# Side-chain substitutions in a minibinder modelled against RimM

The target was ribosome maturation factor RimM from Bacteroidales, a protein involved in assembling the small ribosomal subunit. The site centred on a group of largely hydrophobic strands, bordered by acidic loops and a few basic side chains.

Target sequence: MIRQEELFRIGRFAKPHGVKGEISLQTTIELLDDIEEPYLVCDIEGIFVPFFIEEYRYKGSTIILIKLEGVDTEEQARKFMGREVYLPYELVDEEENLLGEMTWDSFIGYQVRDDENNSLGVITAVDESTQNILFHIEHDGKEILFPAAEELITAVDHIAKEIQIHLPEGLLDLW

Starting minibinder, 74 residues: MPAREALEILLDFMKANAPEFGDAAEELIEEAERYLNDNDDDDEEILEEMFKELMKVYMEWVNERMKKKKSKKK

Modelled complex:
């Protein structure tokens, strides 16, 4: 059985495309070109099931049109609509390839915790308008801005979608 | 029901690729298909057991195919 901790989330299937079984995948990840034995893993009612990719093509920057082997009709494709889509970390053989495709905005949706494991909220946006990249964290209906800097990040759990940060002592008083 | 939908998805996929899975898988597929077609009132334990049996065959096929691809790369 494939476990969730072995998996890297890449997006979600949207509508079927056409009548021959293609499915739109909502993603900004461009990792598929680097994968030699491409299969996707879908969460089907809490069970992770692999499906081999027959072919794919990019449609703009946010959609990949996926043809899965054995999914040949619109009716079959519709069964995948709305399902979360993953790749095994093992298919992305090099950490450099995975890290090179992950940007700071890949952490949108991650839960943030401090040094004492207290919940600080969820990353809702990344502000790249300045030289200093900032996470926008929603905490108790308020927005907290925190620098996206490697030296302040103490742990990342891609499986749990959590990020642990070092929060300087005086910074808590501002929030 | 969640268990019925999961079984249906796996079943539909394996039917489309039935020759790859051999005679034992075909029997499991037919049994699951008959259960889904004939029953109004799903038994979650039966659905889960059918799903596990089909999934075992499916994962063996996936693993064997991945071994072939790795060997071919060399």

All structures were computed, and every binding verdict is a prediction from a modelled interface, not a measurement. Initially, the binder's first helix lay against target I44, E45, F51 and K79, while its third ran across target V49, P50 and F52. Each variant was compared with its parent sequence, the best design up to that point. Substitutions always refer to the binder.

## N17R

For N17R, the predicted binding verdict was neutral. Binder N17, in the first helix, only grazed target E69 and G70, whereas arginine formed a salt bridge with E69. The cost of desolvating the charges may have offset their attraction, and the parent sequence was kept.

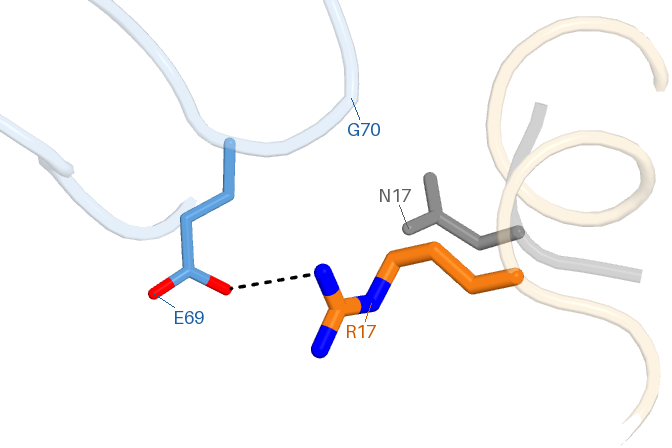
N17R beside target E69 and G70, with the old side chain in gray, the new one in orange and target residues in blue. Each close-up shows one of several predicted models, with close polar atoms joined by dashes; a bond that most other predictions lack is treated as absent in the text.

## F51Y and M55F

Computationally, the binder carrying F51Y and M55F bound less favorably than the parent sequence. In the third helix, binder F51 had rested on target I47, and binder M55 on target M1 and V49. The variant could not be placed reliably, leaving it unclear whether the added hydroxyl or the rigid ring was responsible.

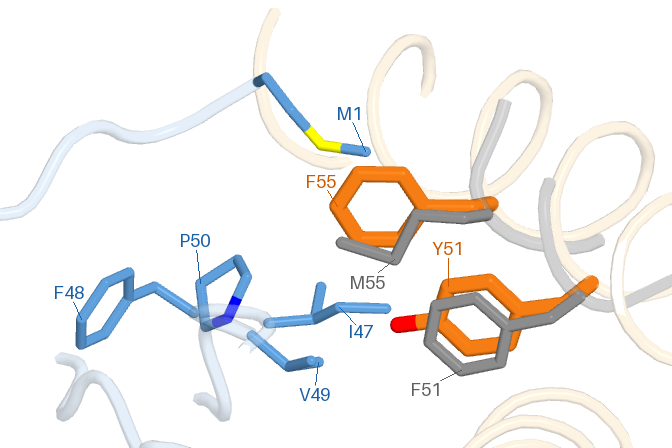
F51Y and M55F near target M1, I47 and V49.

## R65I

The call for R65I was that predicted binding fell sharply. Binder R65, in the third helix, had lain against target F52 while pairing with target E69. No dependable pose emerged, but a short, branched isoleucine cannot supply arginine's combination of reach and charge, which probably explains the loss.

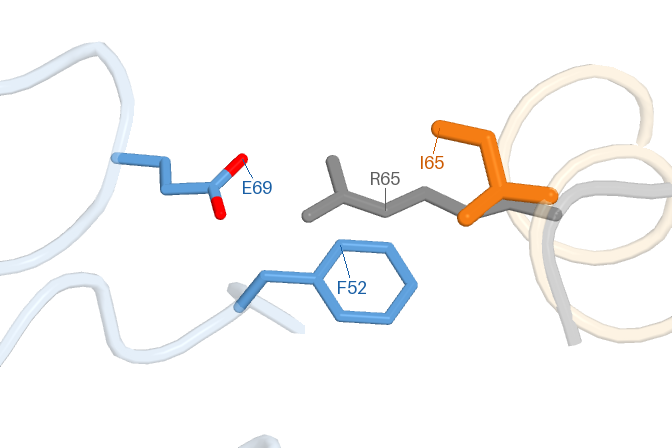
R65I laid onto the parent pose, with target F52 and E69.

## F13D and R65M

Relative to the parent sequence, F13D with R65M was predicted to reduce affinity greatly. Binder F13, in the first helix, had contacted target F51, E69, G70 and V71. Aspartate replaced that ring with a small charged group, while methionine could not maintain the salt bridge from binder R65 to target E69. The pose was uncertain and the two effects inseparable.

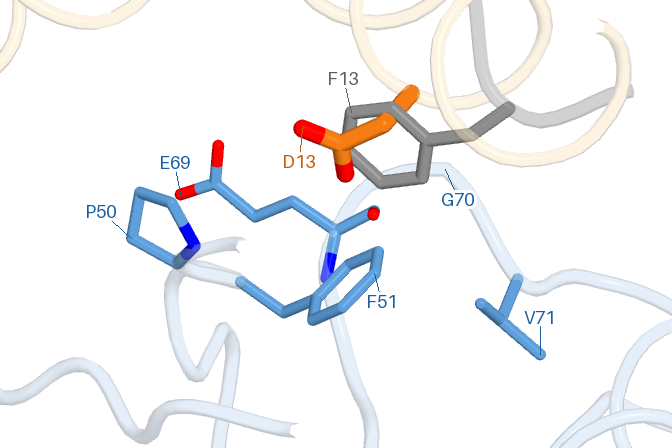
F13D among target P50, F51, E69, G70 and V71.

## V62R and M66P

Modelling V62R with M66P suggested much poorer binding. Binder V62 had sat against target P50 and F52, and binder M66 against target Y39 and F52. Arginine brought charge to this hydrophobic patch and proline probably disturbed the third helix; either could account for the lack of a reliable pose.

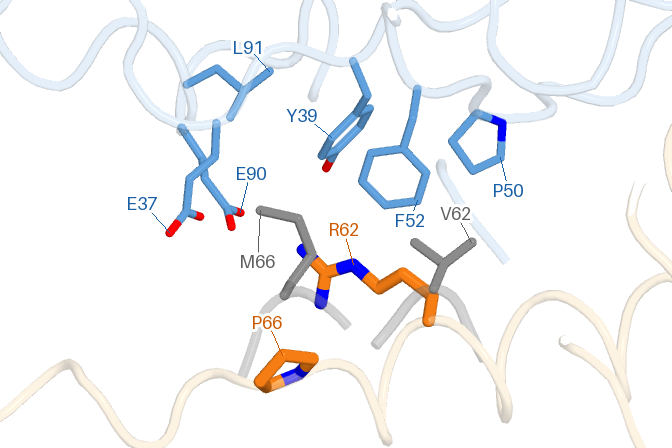
V62R and M66P laid onto the parent pose, near target Y39, P50 and F52.

## V62Y and R65V

V62Y and R65V were evaluated together, and the prediction was strongly unfavorable. Tyrosine may have been too large for the space binder V62 occupied between target P50 and F52, while valine at binder position 65 offered no charge to target E69. With no trustworthy pose, both explanations remained inferences.

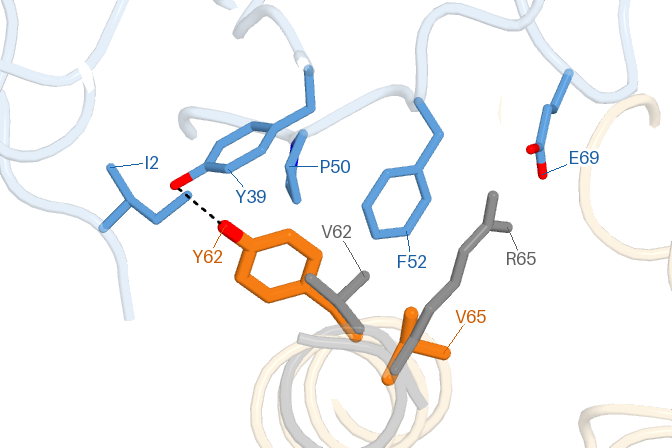
V62Y and R65V near target P50, F52 and E69.

## D43N and K70R

For D43N with K70R, the computed verdict was neutral. Binder position 43, in a loop, made no lasting target contact as either residue. Binder K70, in the third helix, only brushed target E90, and arginine found no stable partner. The parent sequence remained unchanged.

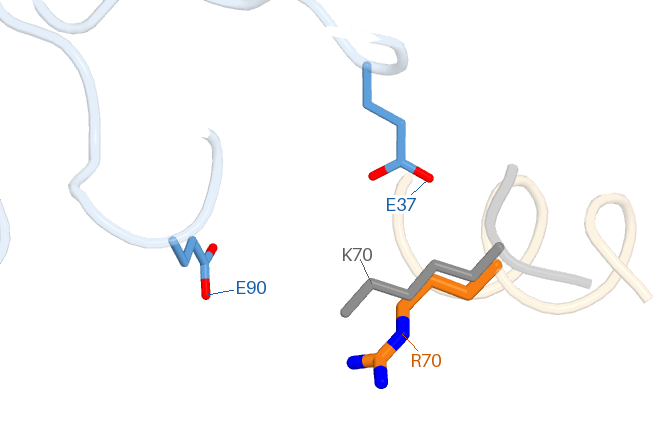
K70R with target E37 and E90.

## P2G and R65Q

In the computation, the variant carrying P2G and R65Q bound less well than the parent sequence. Binder P2 had touched target E45 from the start of the first helix. Glycine removed that ring, and glutamine, although polar, lacked the charge binder R65 had presented to target E69. The pose was unresolved, but the result again fitted a need for that arginine.

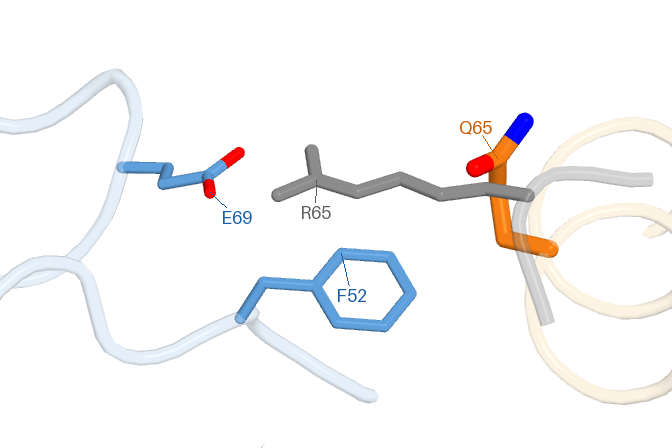
R65Q with target F52 and E69.

## K73F

The call for K73F was that predicted binding stayed flat. At the end of the third helix, phenylalanine preserved the lysine's contact with target E36 but lost its salt bridge. That peripheral ion pair apparently mattered little, and the substitution was not retained.

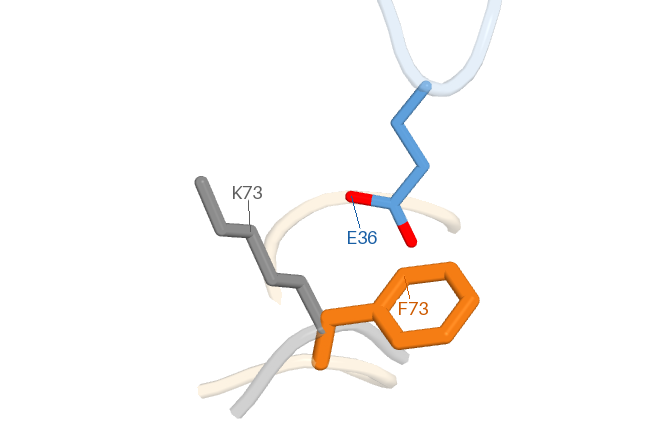
K73F with target E36.

## I9V and M55Y

I9V with M55Y was predicted to enhance affinity, and this variant became the parent sequence. Binder Y55 kept the methionine's contacts with target M1 and V49 and added a hydrogen bond to the backbone of target F48. The smaller binder V9 still touched target I44 but no longer K79. Nearby, binder N17 gained a hydrogen bond to the backbone of target G70, while binder F13 left target E69. Tyrosine's ability to both pack and hydrogen-bond plausibly helped, although neither substitution was tested alone.

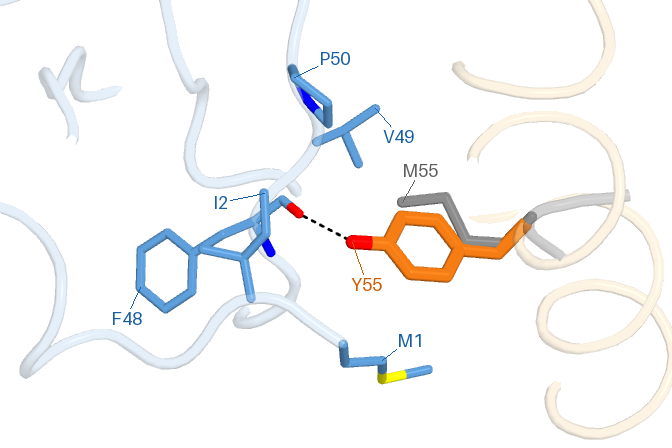
M55Y near target M1, F48 and V49.

## F51I and Y55Q

Modelling F51I with Y55Q suggested far poorer binding. The binder lost the ring that had covered target I47 and the tyrosine that had engaged target M1, F48 and V49. No reliable pose was found, consistent with this stretch of the target favoring broad aromatic surfaces.

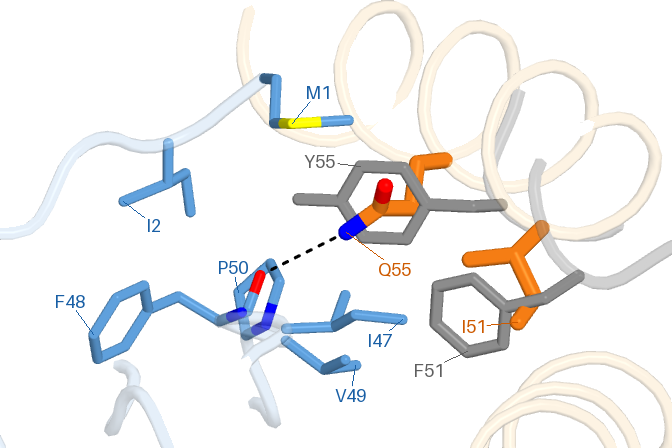
F51I and Y55Q near target M1, I47, F48 and V49.

## M66Y and K69E

When M66Y and K69E were evaluated, the prediction was neutral. In the third helix, binder Y66 kept contact with target Y39 but exchanged target F52 for L91. Binder E69 still touched target E37, now placing like charges together. The effects may have been small or compensating, and neither substitution was kept.

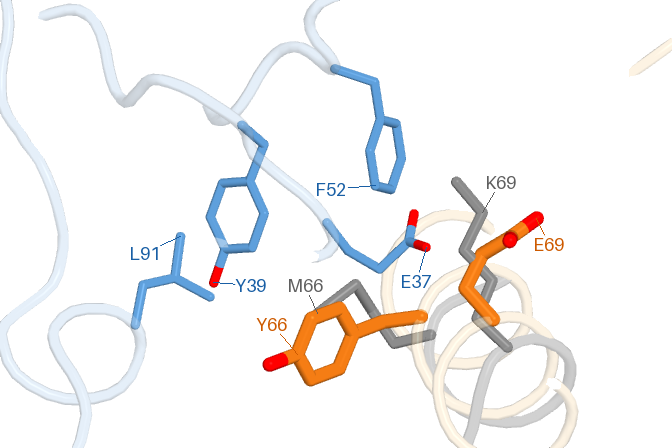
M66Y and K69E with target E37, Y39, F52 and L91.

## E48M

For E48M, the predicted verdict was neutral. Binder E48, in the third helix, had no persistent target partner, and methionine only skimmed target I47, probably burying too little surface to matter. The parent sequence stood.

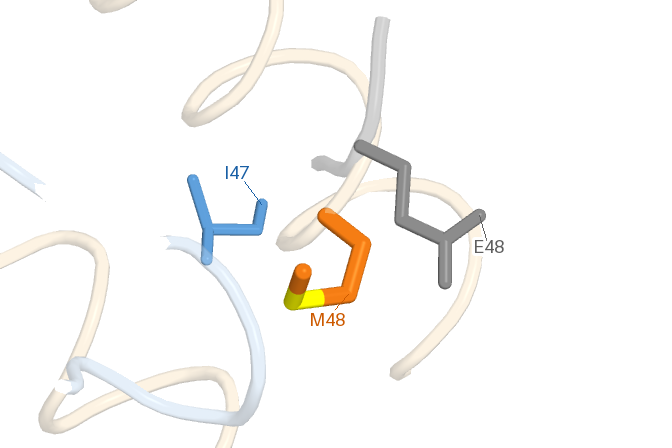
E48M with target I47.

## F13E

Computationally, the binder carrying F13E bound far more favorably, and it became the parent sequence. Glutamate kept contact with target F51 but gave up target G70 and V71, and the pose shifted. Binder E8 gained a salt bridge with target K79, and binder M1 settled against target I44 and R83. Binder E5 lost both its bridge to target R83 and its proximity to acidic target E45, while binder V9 left target I44.

The benefit probably arose from this repositioning, since the glutamate's own contacts did not explain it. The earlier acidic substitution here, F13D, had been shorter and accompanied by loss of binder R65.

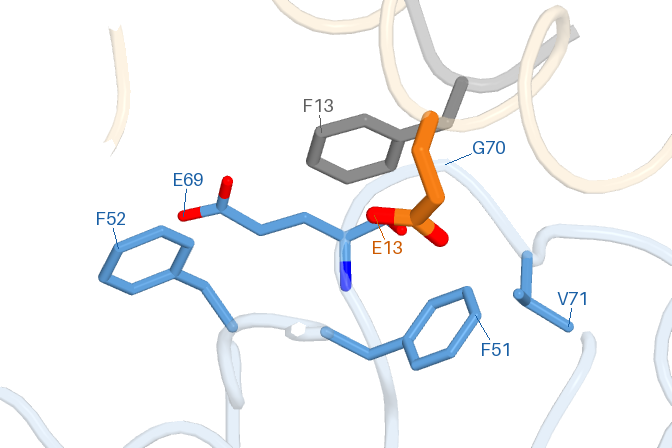
F13E with the old binder laid onto the new pose, near target F51, E69, G70 and V71.

## E5K

The call for E5K was that predicted binding went down. In the first helix, binder E5 had only grazed target K79, and lysine made no lasting contact. Binder M1 lost target I44 and R83, and binder D12 exchanged a hydrogen bond to target Q76 for a salt bridge with target K79. A positive charge near this basic patch may have unsettled the helix.

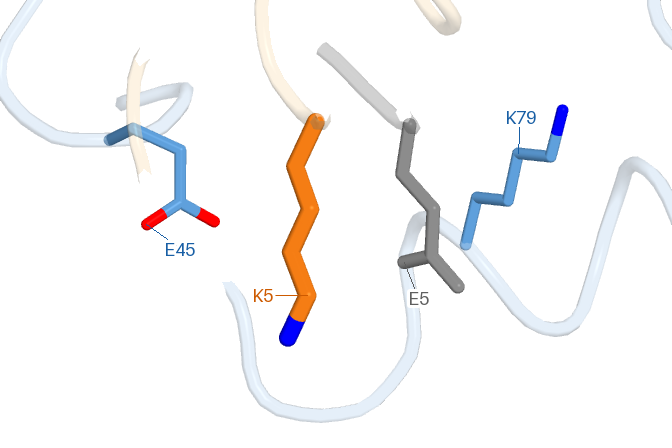
E5K with target E45 and K79.

## A6Y and Y55I

Compared with the parent sequence, A6Y with Y55I was predicted to reduce affinity. In the first helix, binder Y6 added contact with target I44 and a hydrogen bond to target E45. Binder I55 still met target M1, I47 and V49, but lost the packing and backbone hydrogen bond at target F48. That loss may have outweighed the gains, although the bulk of binder Y6 could also have contributed.

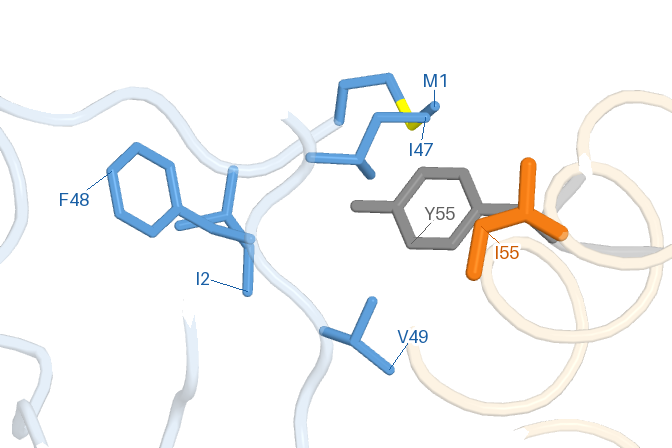
Y55I near target M1, I47, F48 and V49.

## E13T and E48M

Modelling E13T with E48M suggested better binding, and both entered the parent sequence. Threonine preserved the contact with target F51. Binder E48 had by now come close to target E45, and methionine replaced that like-charge pairing with packing. Binder E5 also regained its bridge to target R83, although binder M1 lost target I44 and R83. The shifted pose may have made the previously neutral E48M useful, but threonine could equally have been responsible.

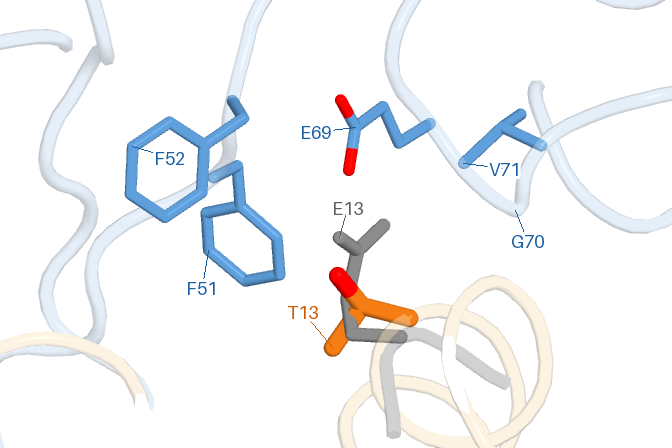
E13T near target F51, E69 and G70.

## E5D and E8I

E5D and E8I were assessed together, and the prediction was neutral. Binder I8 still lay against target K79 but could not pair with its charge, while the acid at binder position 5 switched its bridge from target R83 to K79. This exchange may have compensated, and the parent sequence was retained.

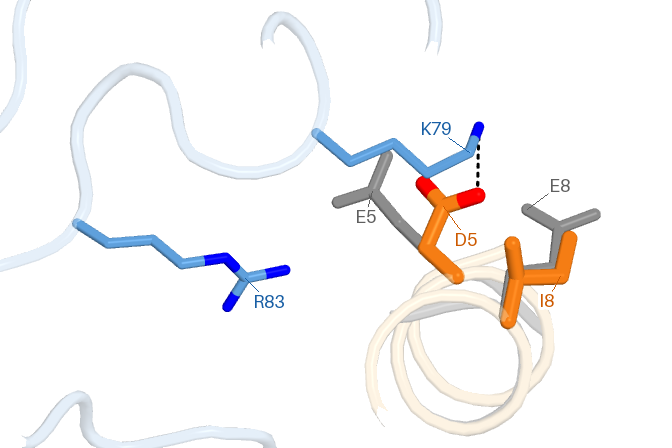
E5D and E8I with target K79 and R83.

## The resulting design and the preferences of the site

The best design carried I9V, F13T, E48M and M55Y relative to the start, and was predicted to bind far better, with a confidently modelled interface.

Final sequence: MPAREALEVLLDTMKANAPEFGDAAEELIEEAERYLNDNDDDDEEILMEMFKELYKVYMEWVNERMKKKKSKKK

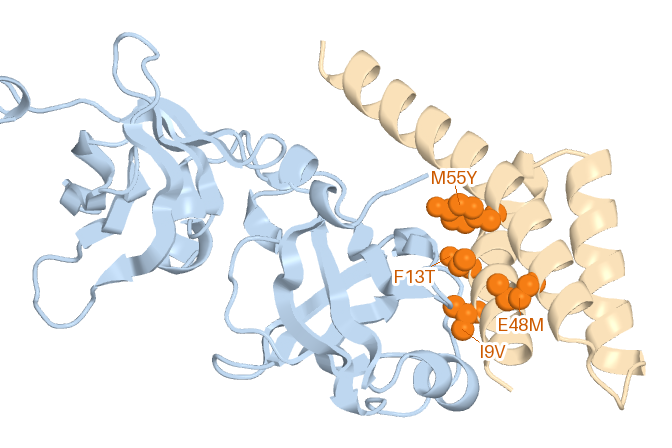
The final complex, with the target in pale blue, the binder in pale orange and side chains differing from the start as orange spheres.

The predictions favored a hydrophobic third helix laid across the target's strands. Binder F51 covered target I44 and I47, while binder Y55 and Y58 combined aromatic packing with hydrogen bonds to the backbones of target F48 and P50. Binder M59, W61, a compact V62 and M66 continued that surface over target P50, F52 and Y39, although binder Y58, M59 and W61 were never varied. Binder R65 supplied a long, positive side chain for target F52, E37 and E69, and every variant lacking it fared worse.

On the first helix, the predictions favored glutamate or threonine over phenylalanine at position 13, and acidic residues among positions 5, 8 and 12 facing target K79 and R83. Uncharged methionine at binder position 48 appeared to suit target E45, while binder positions 43, 69, 70 and 73 tolerated the changes tried. The models argued against replacing binder R65 or placing lysine at position 5. Less certainly, because the substitutions came in pairs, they also disfavored losing the rings at binder positions 51 and 55, enlarging position 62, or putting proline within the third helix.